# Refining a minibinder against a TetR-type helix-turn-helix protein

The starting design was a helical minibinder of 74 residues, aimed at an HTH tetR-type domain-containing protein.

Target sequence: MEAALAEFAEYGVAGARVDRLAKRAGISPGLVYSFFAGKEGLFEAVYEAIVEQTVGAVPIDADDLPGYAGRLHDAAAQHPQVMRFLSWYALERAERAMPEIVARSMADKIAAIEAAQRRGSVTRDKPAGEILALVLALANMWQQHTEDVRQLVTAEQRRTTITDAVRRLITPQEPADG

Starting design: GKSKITKKEKKELIKLLENKKYDEAIEYAKKVFKRAAGKNPSAKYALKKLESLPESKLKLAKFILLIIIIYGDD

Computed backbone of the complex, before any changes:
């Protein structure tokens, strides 16, 4: 079990303790403090690493945004402690500017969607930024519900809910009759 | 053994970092991540990061510790 993810996933940054994390990892607390500005610095470093790793594992495919959203959903389902960590980060860092490396990653995705809009595979009815925000929200929708709500549909239906919604979102609208 | 960082590899990296043997830690980490990188996306990411830019030994040591803490599961 990843010591930092387990500690932060269970307690958030406010409740996390470096001594518990260090013990779980088999390291001294001093080693943690020698490299990180306390638990807050470690929390931010963990976030940046998770975002970078996710981008590498699930790269955007702007000509297949439904498939991309489905793959993000699949990755989230395989990594529940990562998703708990990200939920804590959203709550505890909601008003902070995103780190520069994350902002660059978002800009790259926007540029890819803009290129797909020029090719005609993604609607031009919305700015690429709105499309990206909606795709990411839809990809993570089932992580935002309680188990009781998730159980209203099958696991397979959860994925198709996402991919179908994204497909409808991005489909170019036919011009009105002139 | 597998595509993950083993418990033995993790303990050796921690020992090197605690003794401030950063050059040795960096070289061993590259070997470990290269072995694991085949089907392990986290190891592939870690290897790319270690090889991508000239960074200070201290920054690379910090990154190695971060990866051990996040992804070096027992």

Every structure and outcome here was computed, with no affinity measured.

The binder's fourth helix supplied most of the interface. Its L58, A61, K62 and L65 gathered around target F35, while L66, I69 and I70 met a nonpolar surface including target A4, I27, F36 and V46. Binder I14, E18 and Y22 rested on target I27, L31 and F35, respectively. At a polar patch, binder Y45, K49 and Y71 met target E52 and Q53.

Each candidate was made from the best design so far and compared with it. Substitutions always refer to the binder.

## Candidate 1

K62->R and I69->L were predicted to improve binding. In the fourth helix, R62 still lay against target F35 and F36, and added a hydrogen bond to the F35 backbone. L69 traded packing on target A4 and I27 for L42, and its backbone now bonded to A4 as well as A3. Either substitution could explain the gain, and both were carried forward.

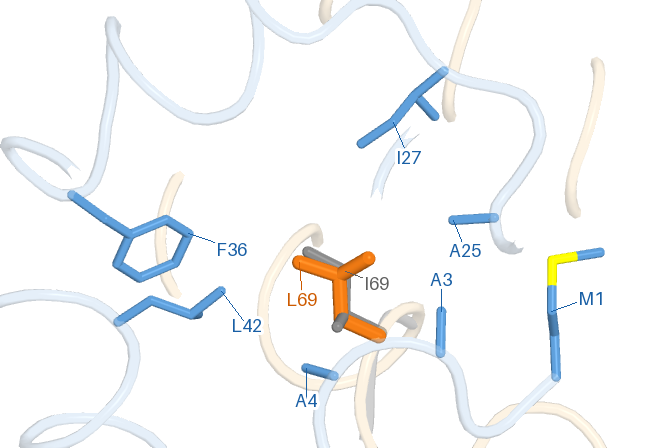
I69->L near target A3, A4, I27 and L42, with the old side chain gray, the new one orange and target residues blue. Each close-up shows one of several predicted models, with close polar atoms joined by dashes; the description keeps to bonds found in a majority of the models.

## Candidate 2

K10->N, L66->F, L69->F and Y71->Q brought a large predicted loss. The binder could not be placed reliably, so its new contacts were unknown. Rings may have crowded the space where its two leucines had met target F36, L42, A45 and V46. The candidate was discarded.

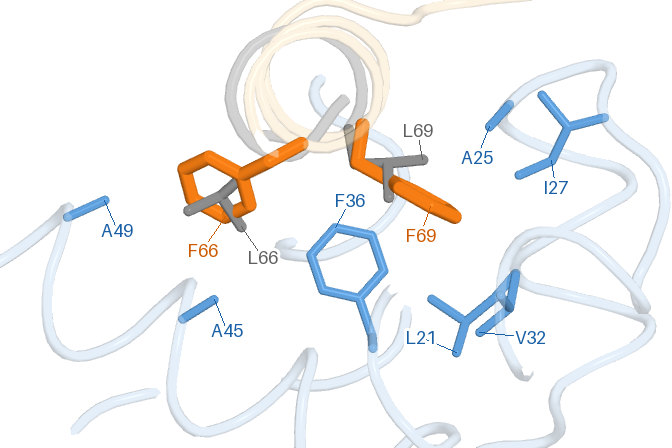
L69->F and L66->F near target I27, V32, F36 and A45.

## Candidate 3

E18->V, Y45->A and R62->I were predicted to be very harmful, and were dropped. No dependable binding arrangement emerged. Alanine and isoleucine could not supply the side-chain hydrogen bonds that binder Y45 and R62 had made to target E52 and F35, which may have contributed.

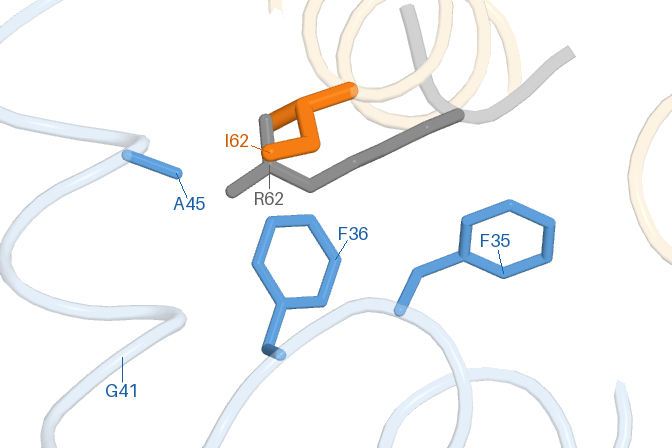
R62->I near target F35 and F36.

## Candidate 4

I14->V, Y45->W, I70->L and D74->N gave a predicted gain. On the third helix, the broader ring of W45 gave up the hydrogen bond to target E52 but reached A49 as well as E52 and Q53. Terminal N74, where aspartate had only grazed the target, bonded to the backbone of target R24 and rested on A25. Binder V14 and L70 kept their partners, and L69 picked up target I27. All four substitutions were retained, their individual effects unresolved.

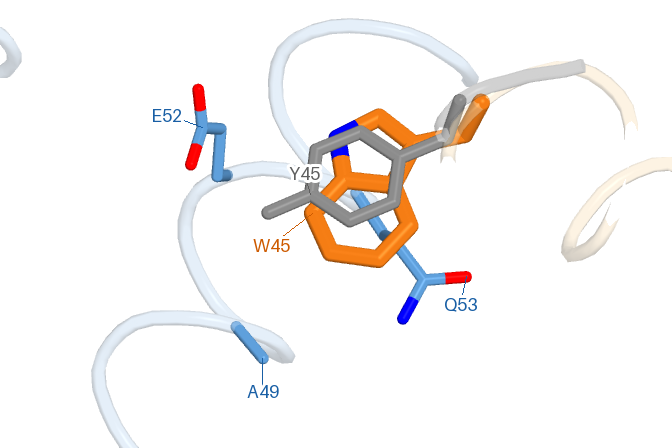
Y45->W beside target A49, E52 and Q53.

## Candidate 5

With E18->A, L58->M and L69->A, binding was predicted to be impaired. Binder A18 still touched target L31, and M58 settled on target F35. Binder A69 kept its backbone bonds but lost target I27 and L42, suggesting that a methyl group left this nonpolar space underfilled. Nothing was kept.

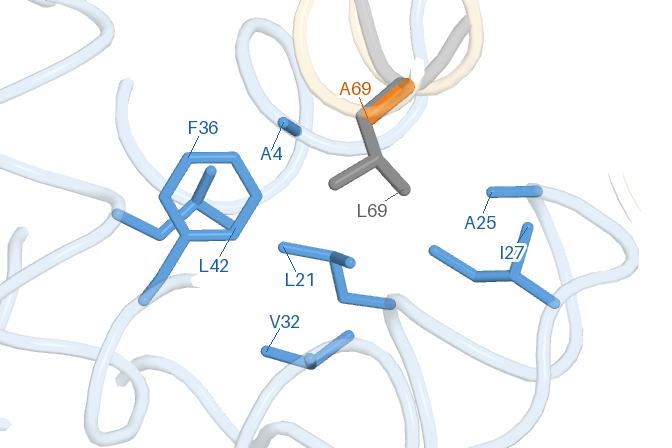
L69->A near target A4, I27 and L42.

## Candidate 6

A large predicted loss followed K4->S, L66->R, Y71->F and D73->S. Binder R66 left target F36 and V46 and formed a salt bridge with E52, while binder K49 lost its packing there. F71 lacked the hydroxyl for bonding to target Q53, and loop positions 4 and 73 stayed unengaged. The new charge pair apparently could not compensate, and the set was rejected.

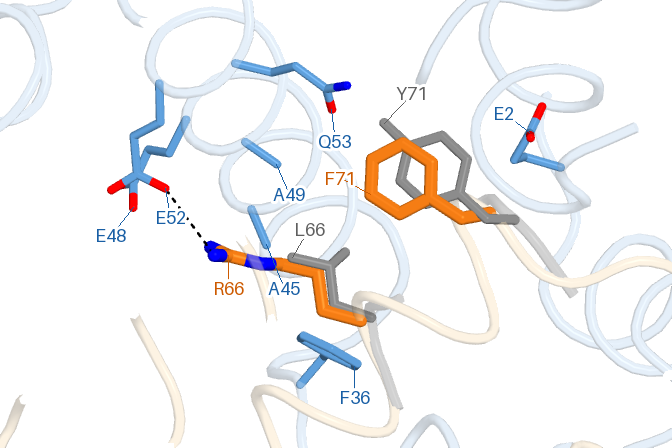
L66->R and Y71->F near target F36, A45, E52 and Q53.

## Candidate 7

R62->V and L69->F were predicted to impair binding severely, and neither was kept. Binder F69 actually touched more of the target, adding A4, L21, A25, V32 and F36, while V62 lost the bond to the target's F35 backbone. That missing bond or strain around the ring could have been responsible. More contact did not guarantee a better prediction.

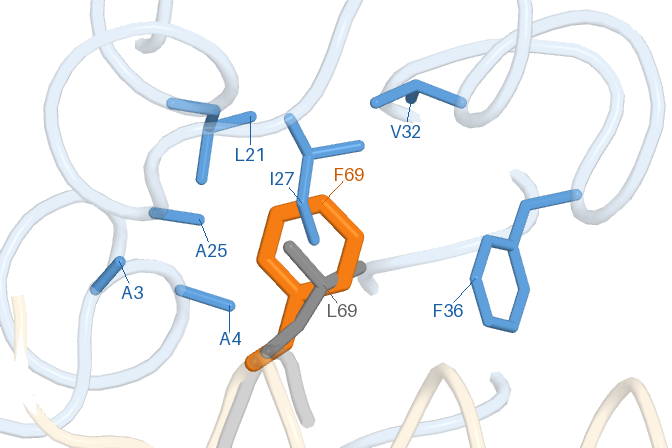
L69->F among target L21, A25, I27, V32 and F36.

## Candidate 8

L58->H, R62->E, L66->S and N74->F proved very harmful in the prediction. Although binder H58 gained contact with target F35, E62 could not donate a hydrogen bond to that residue's backbone. Small, polar S66 barely reached target F36, and F74 lost its hold on target R24 and A25. These losses probably added up, and the best design so far stood.

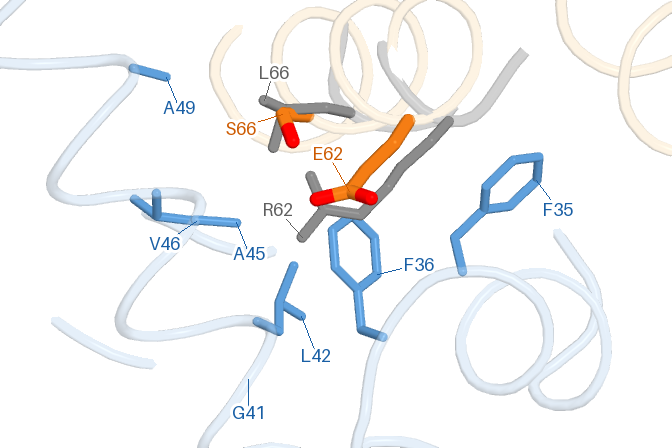
R62->E and L66->S near target F35, F36, A45 and V46.

## Candidate 9

N40->S, A43->M and L47->D were predicted to be helpful and were carried forward. These positions, in and just before the third helix, made no lasting target contact before or after. Elsewhere, binder W45 gained a hydrogen bond to target E52, and L66 lost target V46. The helix may have shifted, but the contacts gave no direct explanation.

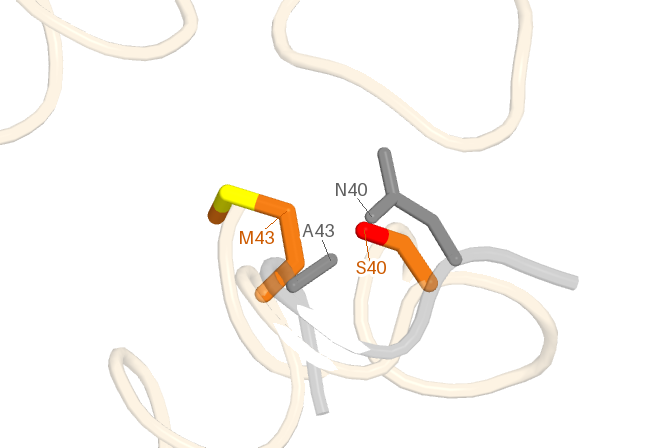
N40->S and A43->M, with no target residue close enough to show.

## Candidate 10

For E18->R, L69->F, L70->F and Y71->F, the result was a large predicted loss. Binder F69 lost its backbone bonds to target A3 and A4, F70 left target V46, and F71 could not hydrogen-bond to target Q53. R18 only brushed target L31. Neighboring bulky rings may have unseated the end of the fourth helix. The candidate was set aside.

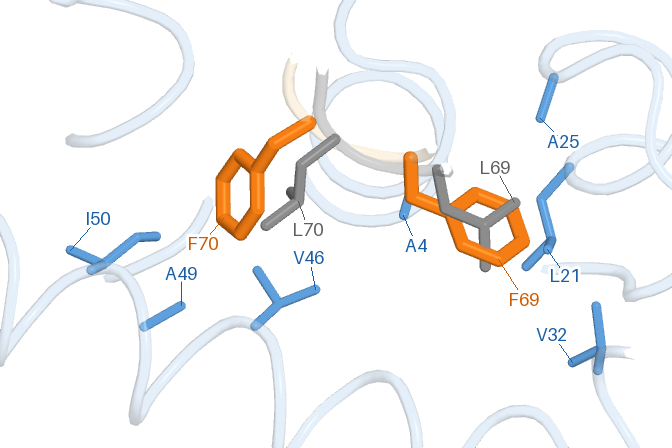
L69->F and L70->F near target A4, A25 and V46.

## Candidate 11

E18->L, A61->Y and L70->M were predicted to be harmful. Each kept its target partner (L31, F35 and V46, respectively), and M70 also reached target A49. However, binder Y22 lost target F35, perhaps displaced by the much larger Y61. These substitutions were not adopted.

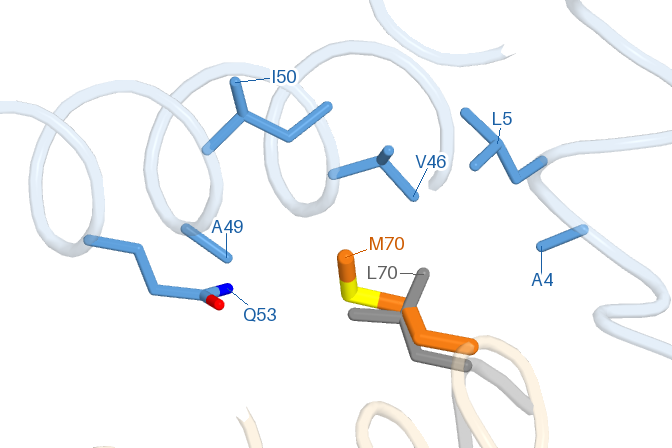
L70->M near target V46 and A49.

## Candidate 12

Predicted binding suffered greatly with K4->R, K10->R, L58->F and L69->N. Binder R4 gained a salt bridge to target E2, R10 added packing on target A25, and F58 met target F35. But N69 lost the backbone bonds and packing that leucine had provided. A polar amide probably suited the space by target I27 and L42 poorly. All were discarded.

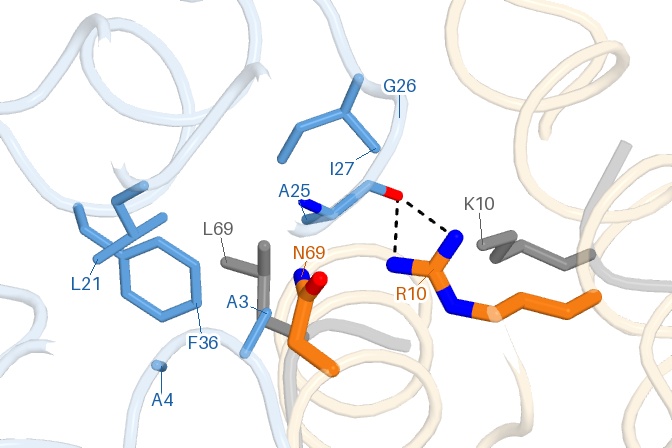
L69->N and K10->R near target A3, A4, A25 and I27.

## Candidate 13

S56->D and G72->A were predicted to be harmless, with no clear gain. Both lay in binder loops: position 56 stayed off the target, and position 72 still just grazed target M1. The best design so far was left unchanged.

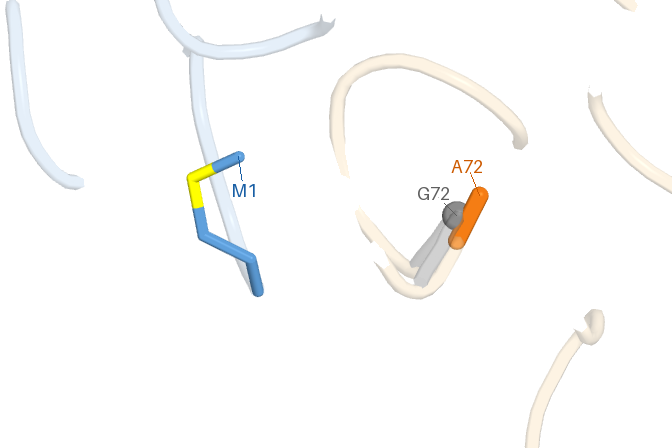
G72->A near target M1.

## Candidate 14

E18->Q, Y22->P, A61->E and L70->V produced a large predicted loss and were rejected. Binder P22 gave up tyrosine's contact with target F35, and E61 put a charge beside that nonpolar ring. Q18 and V70 kept their partners, but binder W45 and Y71 lost their bonds to target E52 and Q53. Proline may also have disturbed the second helix.

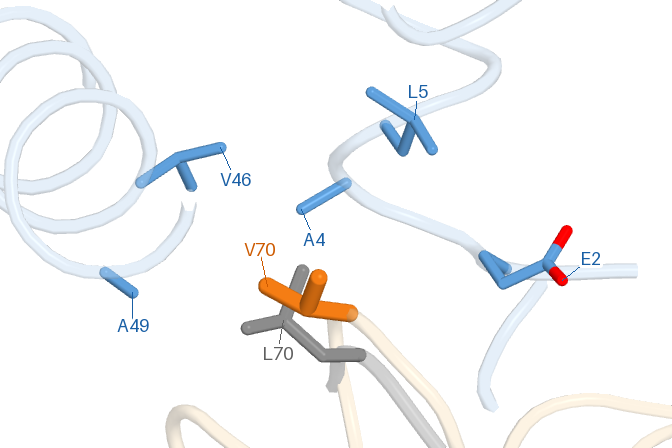
L70->V near target V46 and A49.

## Candidate 15

G1->S, K39->Y, K57->P and D73->E were predicted to improve binding, giving a new best design so far. None of these positions touched the target steadily, before or after, though binder N74 gained packing on target R24. Proline can suit the start of a helix, as at position 57, but the contacts left the gain largely unexplained.

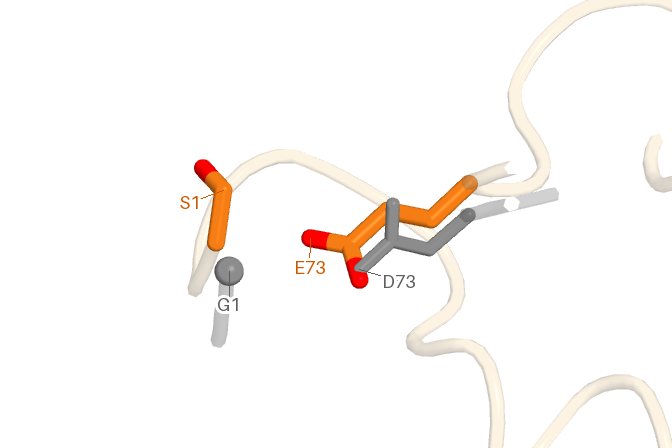
D73->E and G1->S, with no target residue within drawing distance.

## Candidate 16

L58->M and R62->F led to a predicted loss. Binder M58 leaned on target F35, and F62 reached target A45 as well as F35 and F36, but the hydrogen bond to the F35 backbone disappeared. Extra nonpolar contact seemed a poor exchange for it, so both substitutions were dropped.

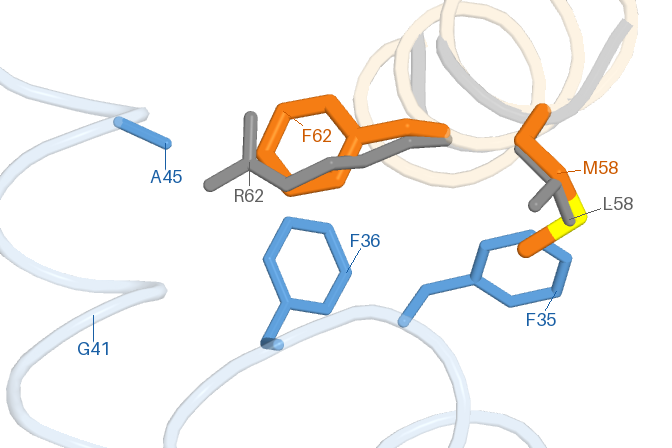
R62->F and L58->M around target F35, F36 and A45.

## Candidate 17

V14->A, L65->A, L69->V and Y71->I were predicted to be strongly harmful. Binder A14 barely reached target I27, and A65 kept its neighbors with less side chain to bury. V69 touched target I27 and L42 but lost its backbone bonds, and I71 left target Q53. Shrinking all these side chains probably loosened the fit. None was retained.

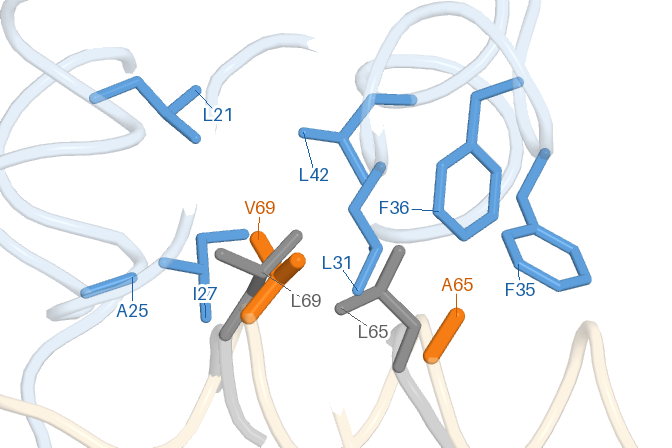
L69->V and L65->A near target I27, L31, F35, F36 and L42.

## Candidate 18

K10->L, L17->G and L66->Y caused a large predicted loss, leaving no trustworthy model of the complex. The first two removed binder side chains that had bonded to the target's A25 backbone and rested on its L31. Glycine may also have weakened the first helix, and tyrosine may have crowded target F36 and A45. The candidate was discarded.

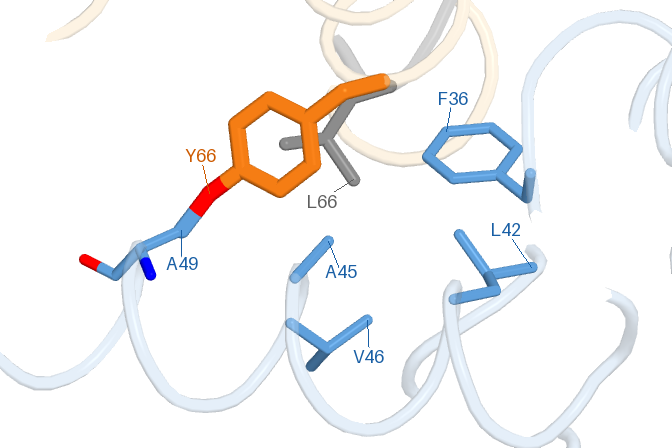
L66->Y near target F36, A45 and V46.

## The resulting design

Candidate 15 was the best overall, combining its substitutions with those of candidates 1, 4 and 9. It was predicted to bind far better than the starting design, with a confidently modelled interface.

Final design: SKSKITKKEKKELVKLLENKKYDEAIEYAKKVFKRAAGYSPSMKWADKKLESLPESPLKLARFILLIILLYGEN

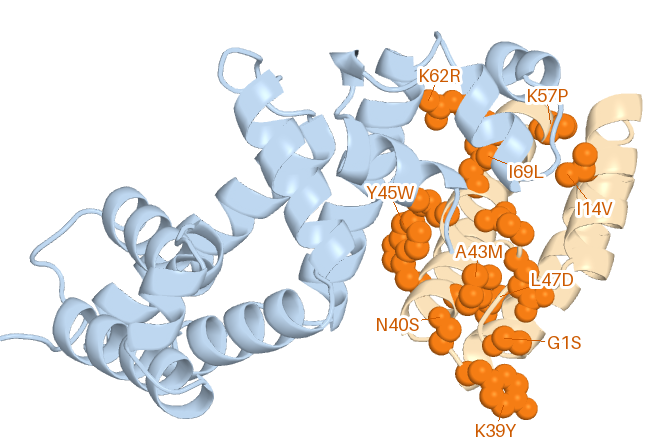
The whole final complex, with the target pale blue, the binder pale orange and side chains that differ from the start as orange spheres.

## What this target wants from a binder

Because substitutions came in groups, these preferences are inferences. The predictions favored medium-sized aliphatic side chains on the binder's fourth helix: L65 against target L31, F35 and F36, L66 against F36 and A45, L69 against L42, and L70 against V46. Backbone bonds from binder position 69 to target A3 and A4 accompanied this packing.

Around target F35, they favored binder Y22, a small A61, and R62, which could both pack and donate a hydrogen bond. On the first helix, binder V14, L17 and E18 covered target I27 and L31, while K10 bonded to the A25 backbone. The polar patch suited binder W45 and K49 at target E52, and the hydroxyls of binder S42 and Y71 at target Q53.

The predictions argued against aromatic rings at binder positions 66, 69 and 70, small or polar residues at 66 and 69, and removing the hydrogen-bonding groups at 62 and 71. They favored a close fit over sheer contact area, with room for gains at positions away from the interface.